Mutants of a minibinder against the toxin YoeB

The target is the toxin YoeB from Balneolaceae, or possibly one domain of it. The site is a mostly helical surface where F44, L48 and F49 form a hydrophobic patch, bordered by D41, K42, Q45 and R47, with the N-terminus, D51 and E67 at the edges. All structures and outcomes here are computed rather than measured, and real binding may differ.

Target sequence: MALNVLWTQSAQTDRIRLYRFWNKKTGDKDYSRTIHQLIEDKLFQTRLFPDCGLETERKDVRYHLIEKQYKLFYSVRNESIIILRLSGTWND

Starting binder, 94 residues: SNKKIRKTAFSYLNNEDRDILLELVDEHKDKIEEAEKRFKKNKKLRKQLIKAVSDGDDKKIDELVEQALEELGLKEIFKGKKNPAKALIILMLV

Folding the sequences together gives this model.
Amino acid sequence: MALNVLWTQSAQTDRIRLYRFWNKKTGDKDYSRTIHQLIEDKLFQTRLFPDCGLETERKDVRYHLIEKQYKLFYSVRNESIIILRLSGTWND
Amino acid sequence: SNKKIRKTAFSYLNNEDRDILLELVDEHKDKIEEAEKRFKKNKKLRKQLIKAVSDGDDKKIDELVEQALEELGLKEIFKGKKNPAKALIILMLV
Repeated sequence: MALNVLWTQSAQTDRIRLYRFWNKKTGDKDYSRTIHQLIEDKLFQTRLFPDCGLETERKDVRYHLIEKQYKLFYSVRNESIIILRLSGTWND
Repeated sequence: SNKKIRKTAFSYLNNEDRDILLELVDEHKDKIEEAEKRFKKNKKLRKQLIKAVSDGDDKKIDELVEQALEELGLKEIFKGKKNPAKALIILMLV
């Protein structure tokens, strides 16, 4: 099922902060561009297979691991994939 | 391993092929959902394809993808669309 992807304001802010952190830390945009592409690829896969993410205790929320340390949380609602949060890992 | 599988699948897709794949999945959603469920149950074929991807064996990947398309009833849907088909089948591994 090829669903549209919608980012919440919170998730957009999370993503921007993550990219800025790595741009500042590394002094270039190479790693943040890598993270960006990994996210885009995972979202493309999710548009093909909406239930491909890992389950949470909430039935309506799933997530992808990005670079073993970031969780990209999403929900499928009607005809859309809603990106809820992009959080740092606890133990990744 | 899953990172390499995804990287391999996306190596087959330019932007146009991504759009083609999304359109085909939307147009044939019920058949593709059924096919994915059936593919998950075929442990032998999945294991063979994972090994071929890990080995970078392009000829074996092509053979196993063709076998999967035939088994899953997707051959006509993807006729003339080799790269979108390869990406779809490989993405079903992860």

Each mutant is made from and compared with the template, the best design so far.

L21I changes a helix 2 leucine that rests against target F44 and L48. The ranking is about the same, and the template stays. Isoleucine reaches both residues, suggesting that either branching pattern fits.

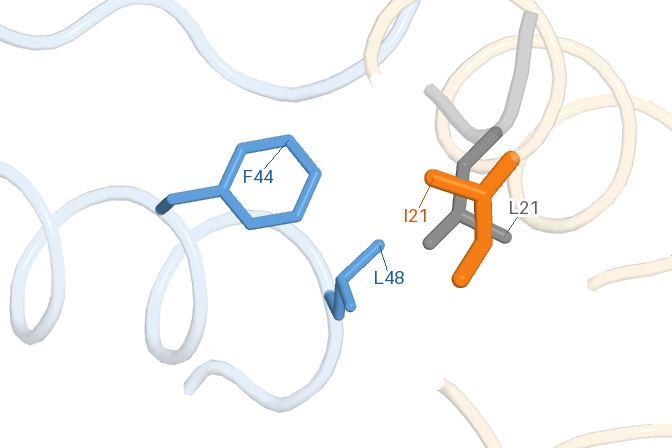
L21I beside target F44 and L48, with the old side chain gray, the new one orange and target residues blue. Each close-up shows one of several predicted models, with close polar atoms joined by dashes; a bond that most other predictions lack is treated as absent in the text.

L22V shortens the next leucine, which touches target A2, F44 and R47. This mutant ranks worse. It has no reliable placement on the target, perhaps because valine cannot reach across those residues.

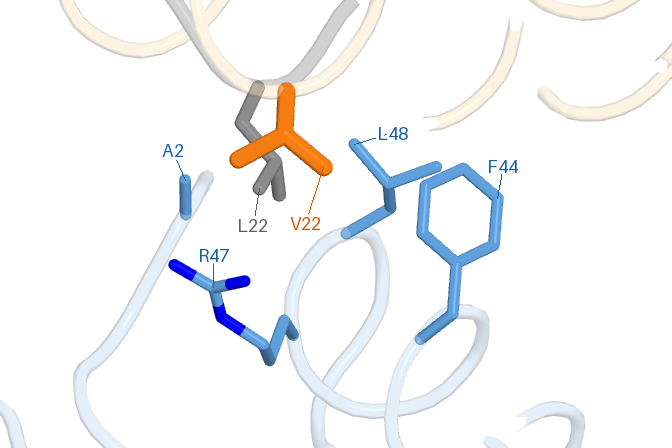
L22V with target A2, F44, R47 and L48.

L22E/E33L puts a charge at the same position and replaces a helix 3 glutamate that has no consistent target contact. The calculation is essentially indifferent, and neither mutation is kept. Binder E22 still meets target F44 and forms a salt bridge with R47, while binder L33 grazes target L48 and F49. The bridge may offset lost hydrophobic packing, though the two mutations are not separated.

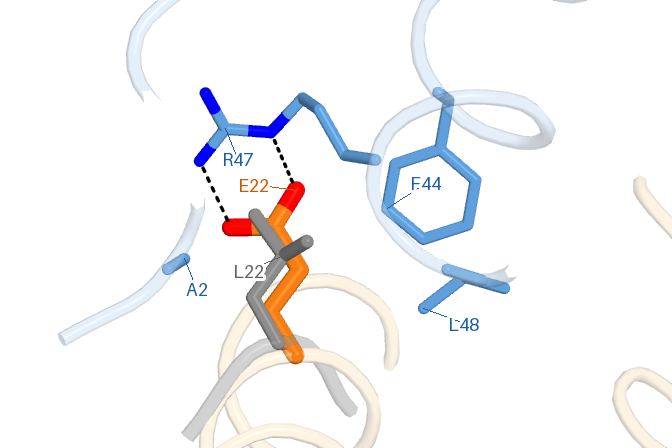
L22E with target A2, F44, R47 and L48.

F10H/R18M alters two neighbors of target D41 and F44. Binder F10, in helix 1, lies against both, and R18, in helix 2, pairs its charge with the aspartate and touches the ring. The calculation disfavors the pair, and the binding position becomes uncertain. A more polar residue at 10, the missing salt bridge, or both could be responsible.

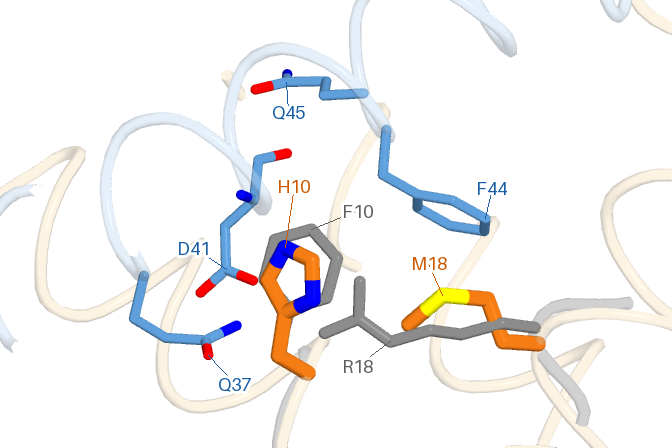
F10H/R18M laid onto the template's pose, with target Q37, D41, F44 and Q45.

R18L/V94L again removes the arginine paired with target D41, and enlarges the binder's last residue, which brushes target Q45. The modelled interaction gets weaker, with no clear docking. Losing R18 is a plausible cause, but it is never changed alone.

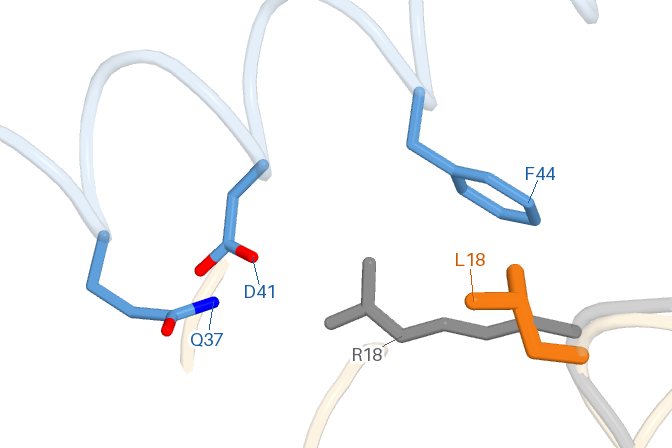
R18L laid onto the template's pose, with target Q37, D41 and F44.

L91A trims a helix 7 leucine that leans on target Q45. It ranks worse. No dependable complex is predicted, and alanine probably leaves a gap beside the hydrophobic patch.

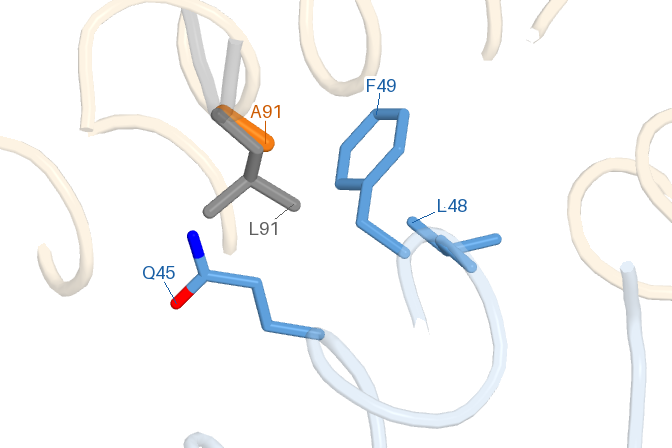
L91A laid onto the template's pose, with target Q45, L48 and F49.

K3R/R6T changes two positive residues in helix 1. Binder K3 forms a salt bridge with target E67, while R6 hydrogen-bonds to target Q45 and presses against target K42, also positive. This mutant ranks better and becomes the template. R3 keeps the bridge, and the shorter T6 only skims K42 and Q45. Relief of charge repulsion is a reasonable explanation, although either mutation may contribute.

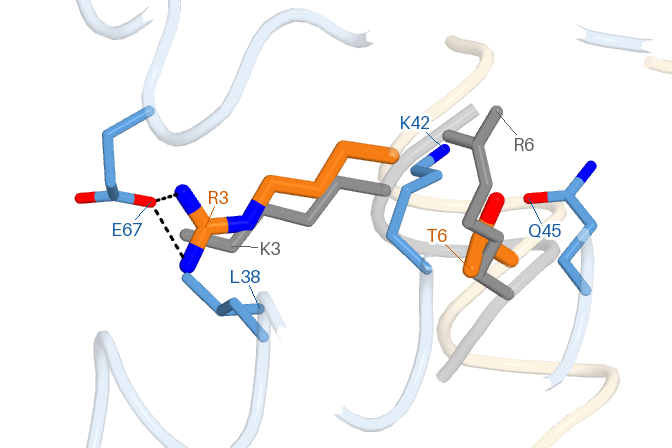
K3R/R6T with target L38, K42, Q45 and E67.

F10Y adds a hydroxyl to the ring lying on target D41 and F44. The result is a weaker modelled interaction. The binder shifts, Y10 finds no lasting contact, and binder L91 leaves target Q45. There may be no room for the hydroxyl in the original arrangement.

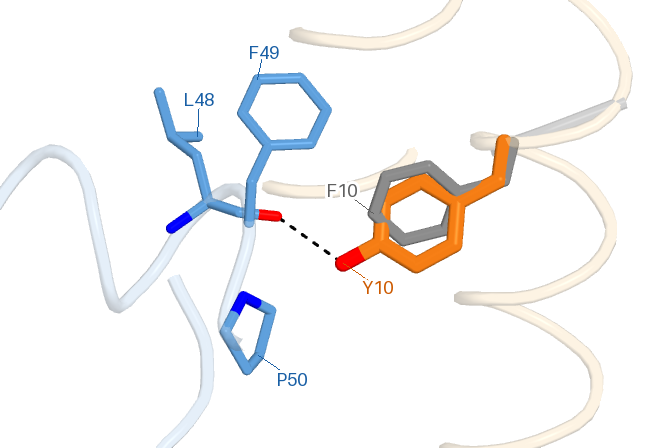
F10Y with the old binder laid onto the new pose, showing target L48, F49 and P50.

L22Y/V94I replaces the leucine that now touches target A2, F44, R47 and L48, along with the valine at the fringe of target Q45. It ranks far worse and cannot be placed with confidence. Crowding by tyrosine seems the likelier cause, given how little contact V94 makes, but the effects are not isolated.

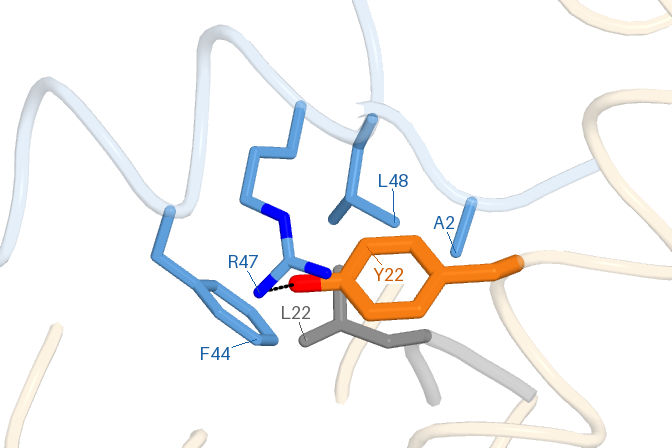
L22Y with target A2, F44, R47 and L48.

L22F, alone, puts a ring without a hydroxyl among the same four target residues. The calculation disfavors it. Its docking is uncertain, consistent with a flat, bulky ring fitting poorly in leucine's space.

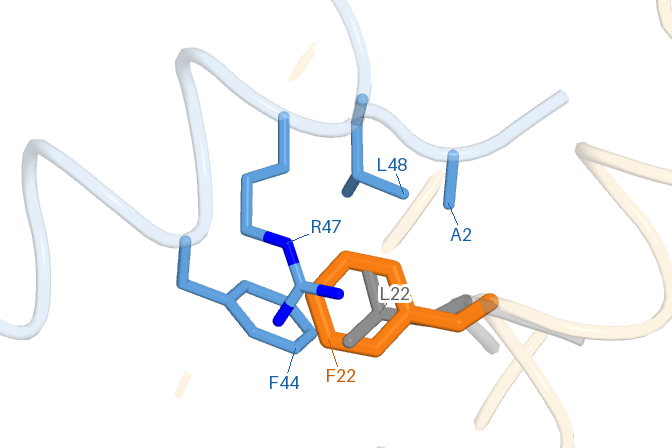
L22F with target A2, F44, R47 and L48.

F10W enlarges the ring that covers target D41 and F44. The modelled interaction gets much weaker. No convincing arrangement emerges, probably because the indole is too large to sit against the target helix.

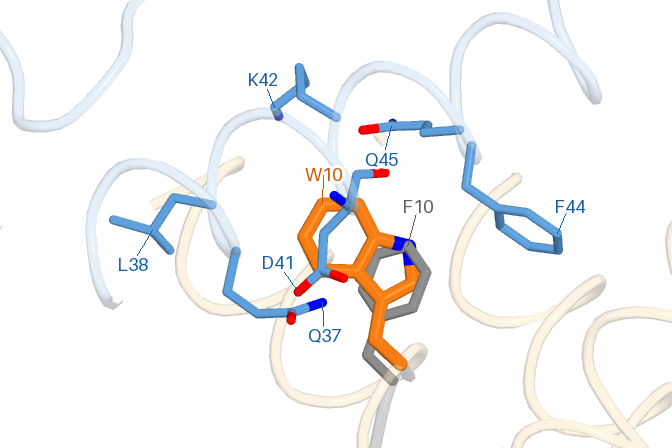
F10W laid onto the template's pose, with target Q37, L38, D41, K42, F44 and Q45.

D26E lengthens a helix 2 aspartate that touches target M1 and A2 and hydrogen-bonds to the M1 backbone. The ranking hardly moves, so D26 stays. Glutamate keeps both interactions with M1 but loses A2, suggesting some latitude at this edge.

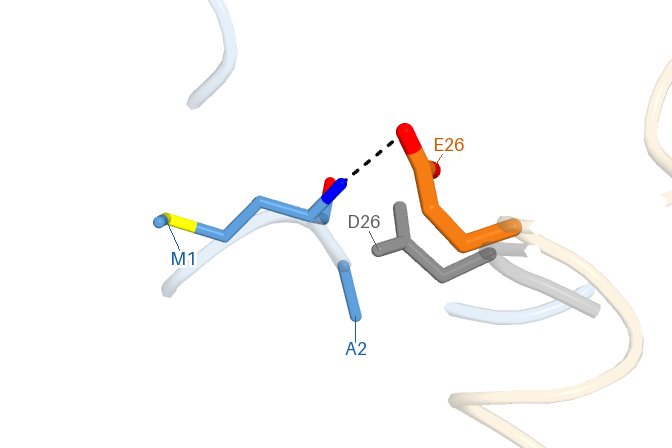
D26E with target M1 and A2.

F10P exchanges the ring on target D41 and F44 for proline. This mutant ranks worse, and its position on the target is unresolved. Proline has little reach and lacks a backbone NH, so it may both remove packing and disturb helix 1.

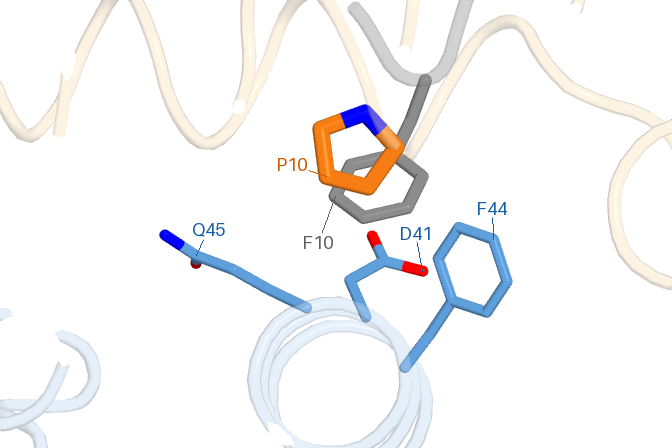
F10P with target D41, F44 and Q45.

L22H sets a polar ring where leucine meets target A2, F44, R47 and L48. It is disfavored by the calculation and yields no trustworthy complex. Since the mutant carrying glutamate here holds its rank, ring shape may matter more than polarity.

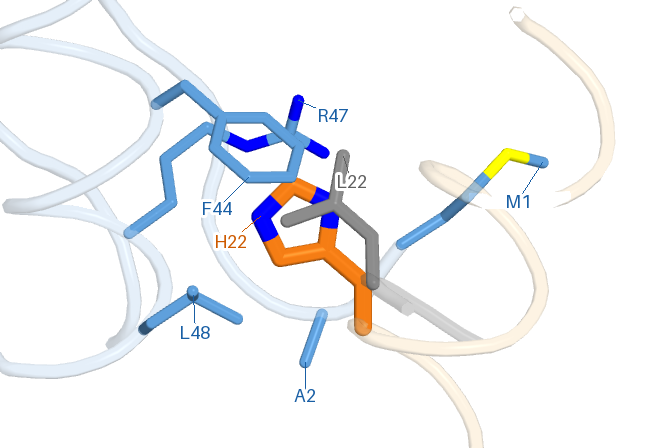
L22H with target M1, A2, F44, R47 and L48.

F10M substitutes a flexible hydrophobic chain for the ring against target D41 and F44. The modelled interaction gets stronger, and F10M joins K3R/R6T in the template. M10 keeps both contacts, binder R3 gains packing against target L38, and binder L91 gains a backbone hydrogen bond to target Q45, while R18 loses its salt bridge with target D41. Methionine may mold to the surface and let the binder settle. That bridge is evidently dispensable in this model.

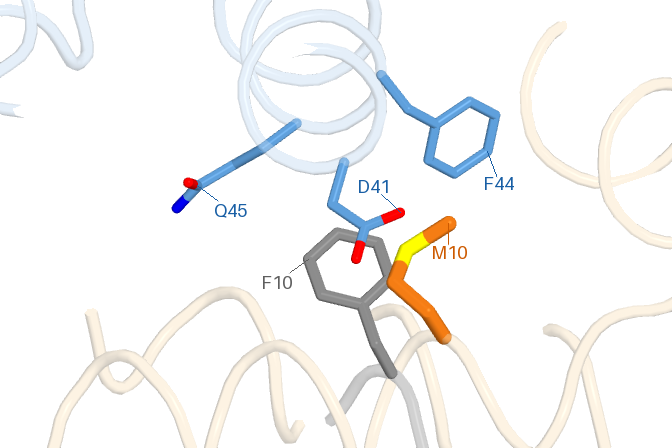
F10M with target D41, F44 and Q45.

E36H replaces a helix 3 glutamate that rests on target F49. It ranks better and is carried forward. H36 stays on F49, binder T6 now contacts target D41, and binder L22 loses target A2. Histidine may suit the aromatic neighbor better, and it removes a negative charge that lies near target D51 in the starting design.

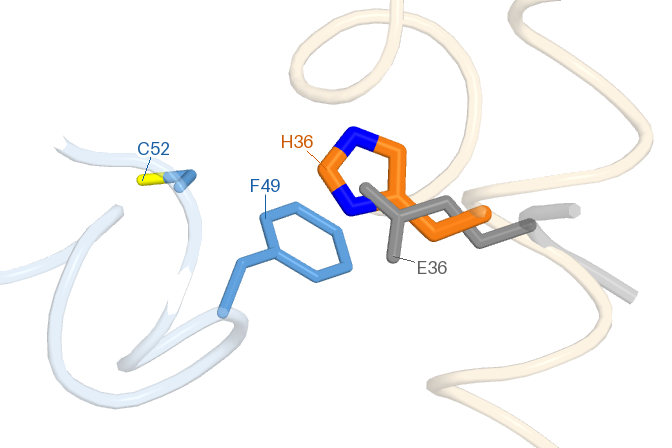
E36H with target F49 and C52.

M92L puts a branched chain in place of a helix 7 methionine that also touches target F49. The calculation disfavors the change. L92 still touches F49, and binder L22 gains target A2 and L48, but H36 comes off F49, and L91 loses both its packing on target F44 and its hydrogen bond to Q45. Branching may push these binder neighbors out of position.

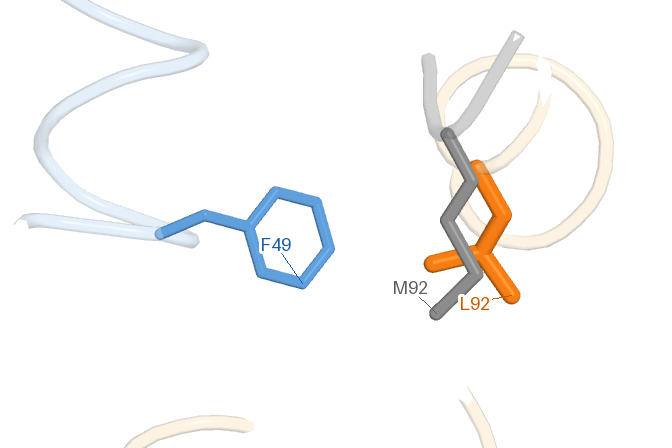
M92L with target F49.

M92R gives that same contact with target F49 a long, charged side chain. This mutant ranks worse. Arginine still lies against F49, and binder L22 gains target L48, so the contacts do not explain the result.

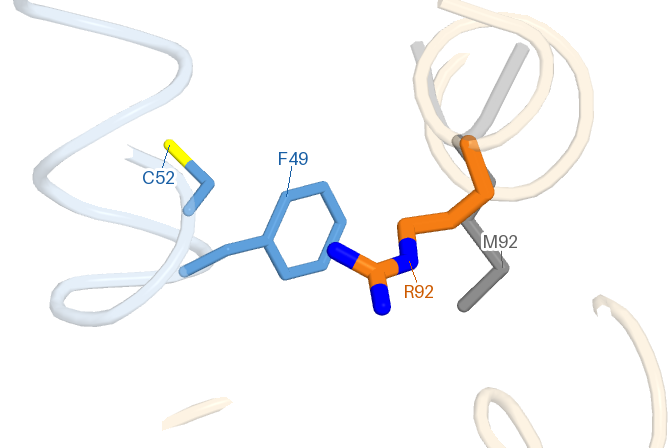
M92R with target F49 and C52.

The best design overall is K3R/R6T/F10M/E36H. It ranks far better than the start, and its interface is predicted with confidence.

Final binder: SNRKITKTAMSYLNNEDRDILLELVDEHKDKIEEAHKRFKKNKKLRKQLIKAVSDGDDKKIDELVEQALEELGLKEIFKGKKNPAKALIILMLV

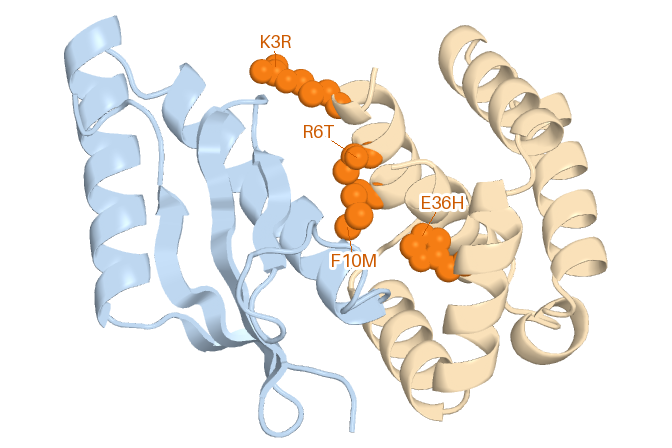
The final complex, with the target pale blue, the binder pale orange and the side chains of K3R/R6T/F10M/E36H as orange spheres.

The predictions favor a binder that covers the target's hydrophobic patch with mostly aliphatic side chains. Binder M10, L13, R18, L21, L22 and L91 surround target F44, binder L21 and V25 cover target L48, and binder H36, L88 and M92 meet target F49. Methionine is the preferred residue among those tried at 10 and 92. Position 21 accepts leucine or isoleucine, and 22 suits leucine, with glutamate tolerated alongside E33L. At the rim, the favored pattern is arginine at 3 facing target E67 together with threonine at 6, histidine at 36, and either acidic residue at 26 beside target M1.

The calculation argues against tyrosine, tryptophan or proline at 10, rings or valine at 22, alanine at 91, and leucine or arginine at 92. Histidine at 10, hydrophobic replacements for R18 and a positive charge beside target K42 also look unfavorable, though that evidence comes only from paired mutations.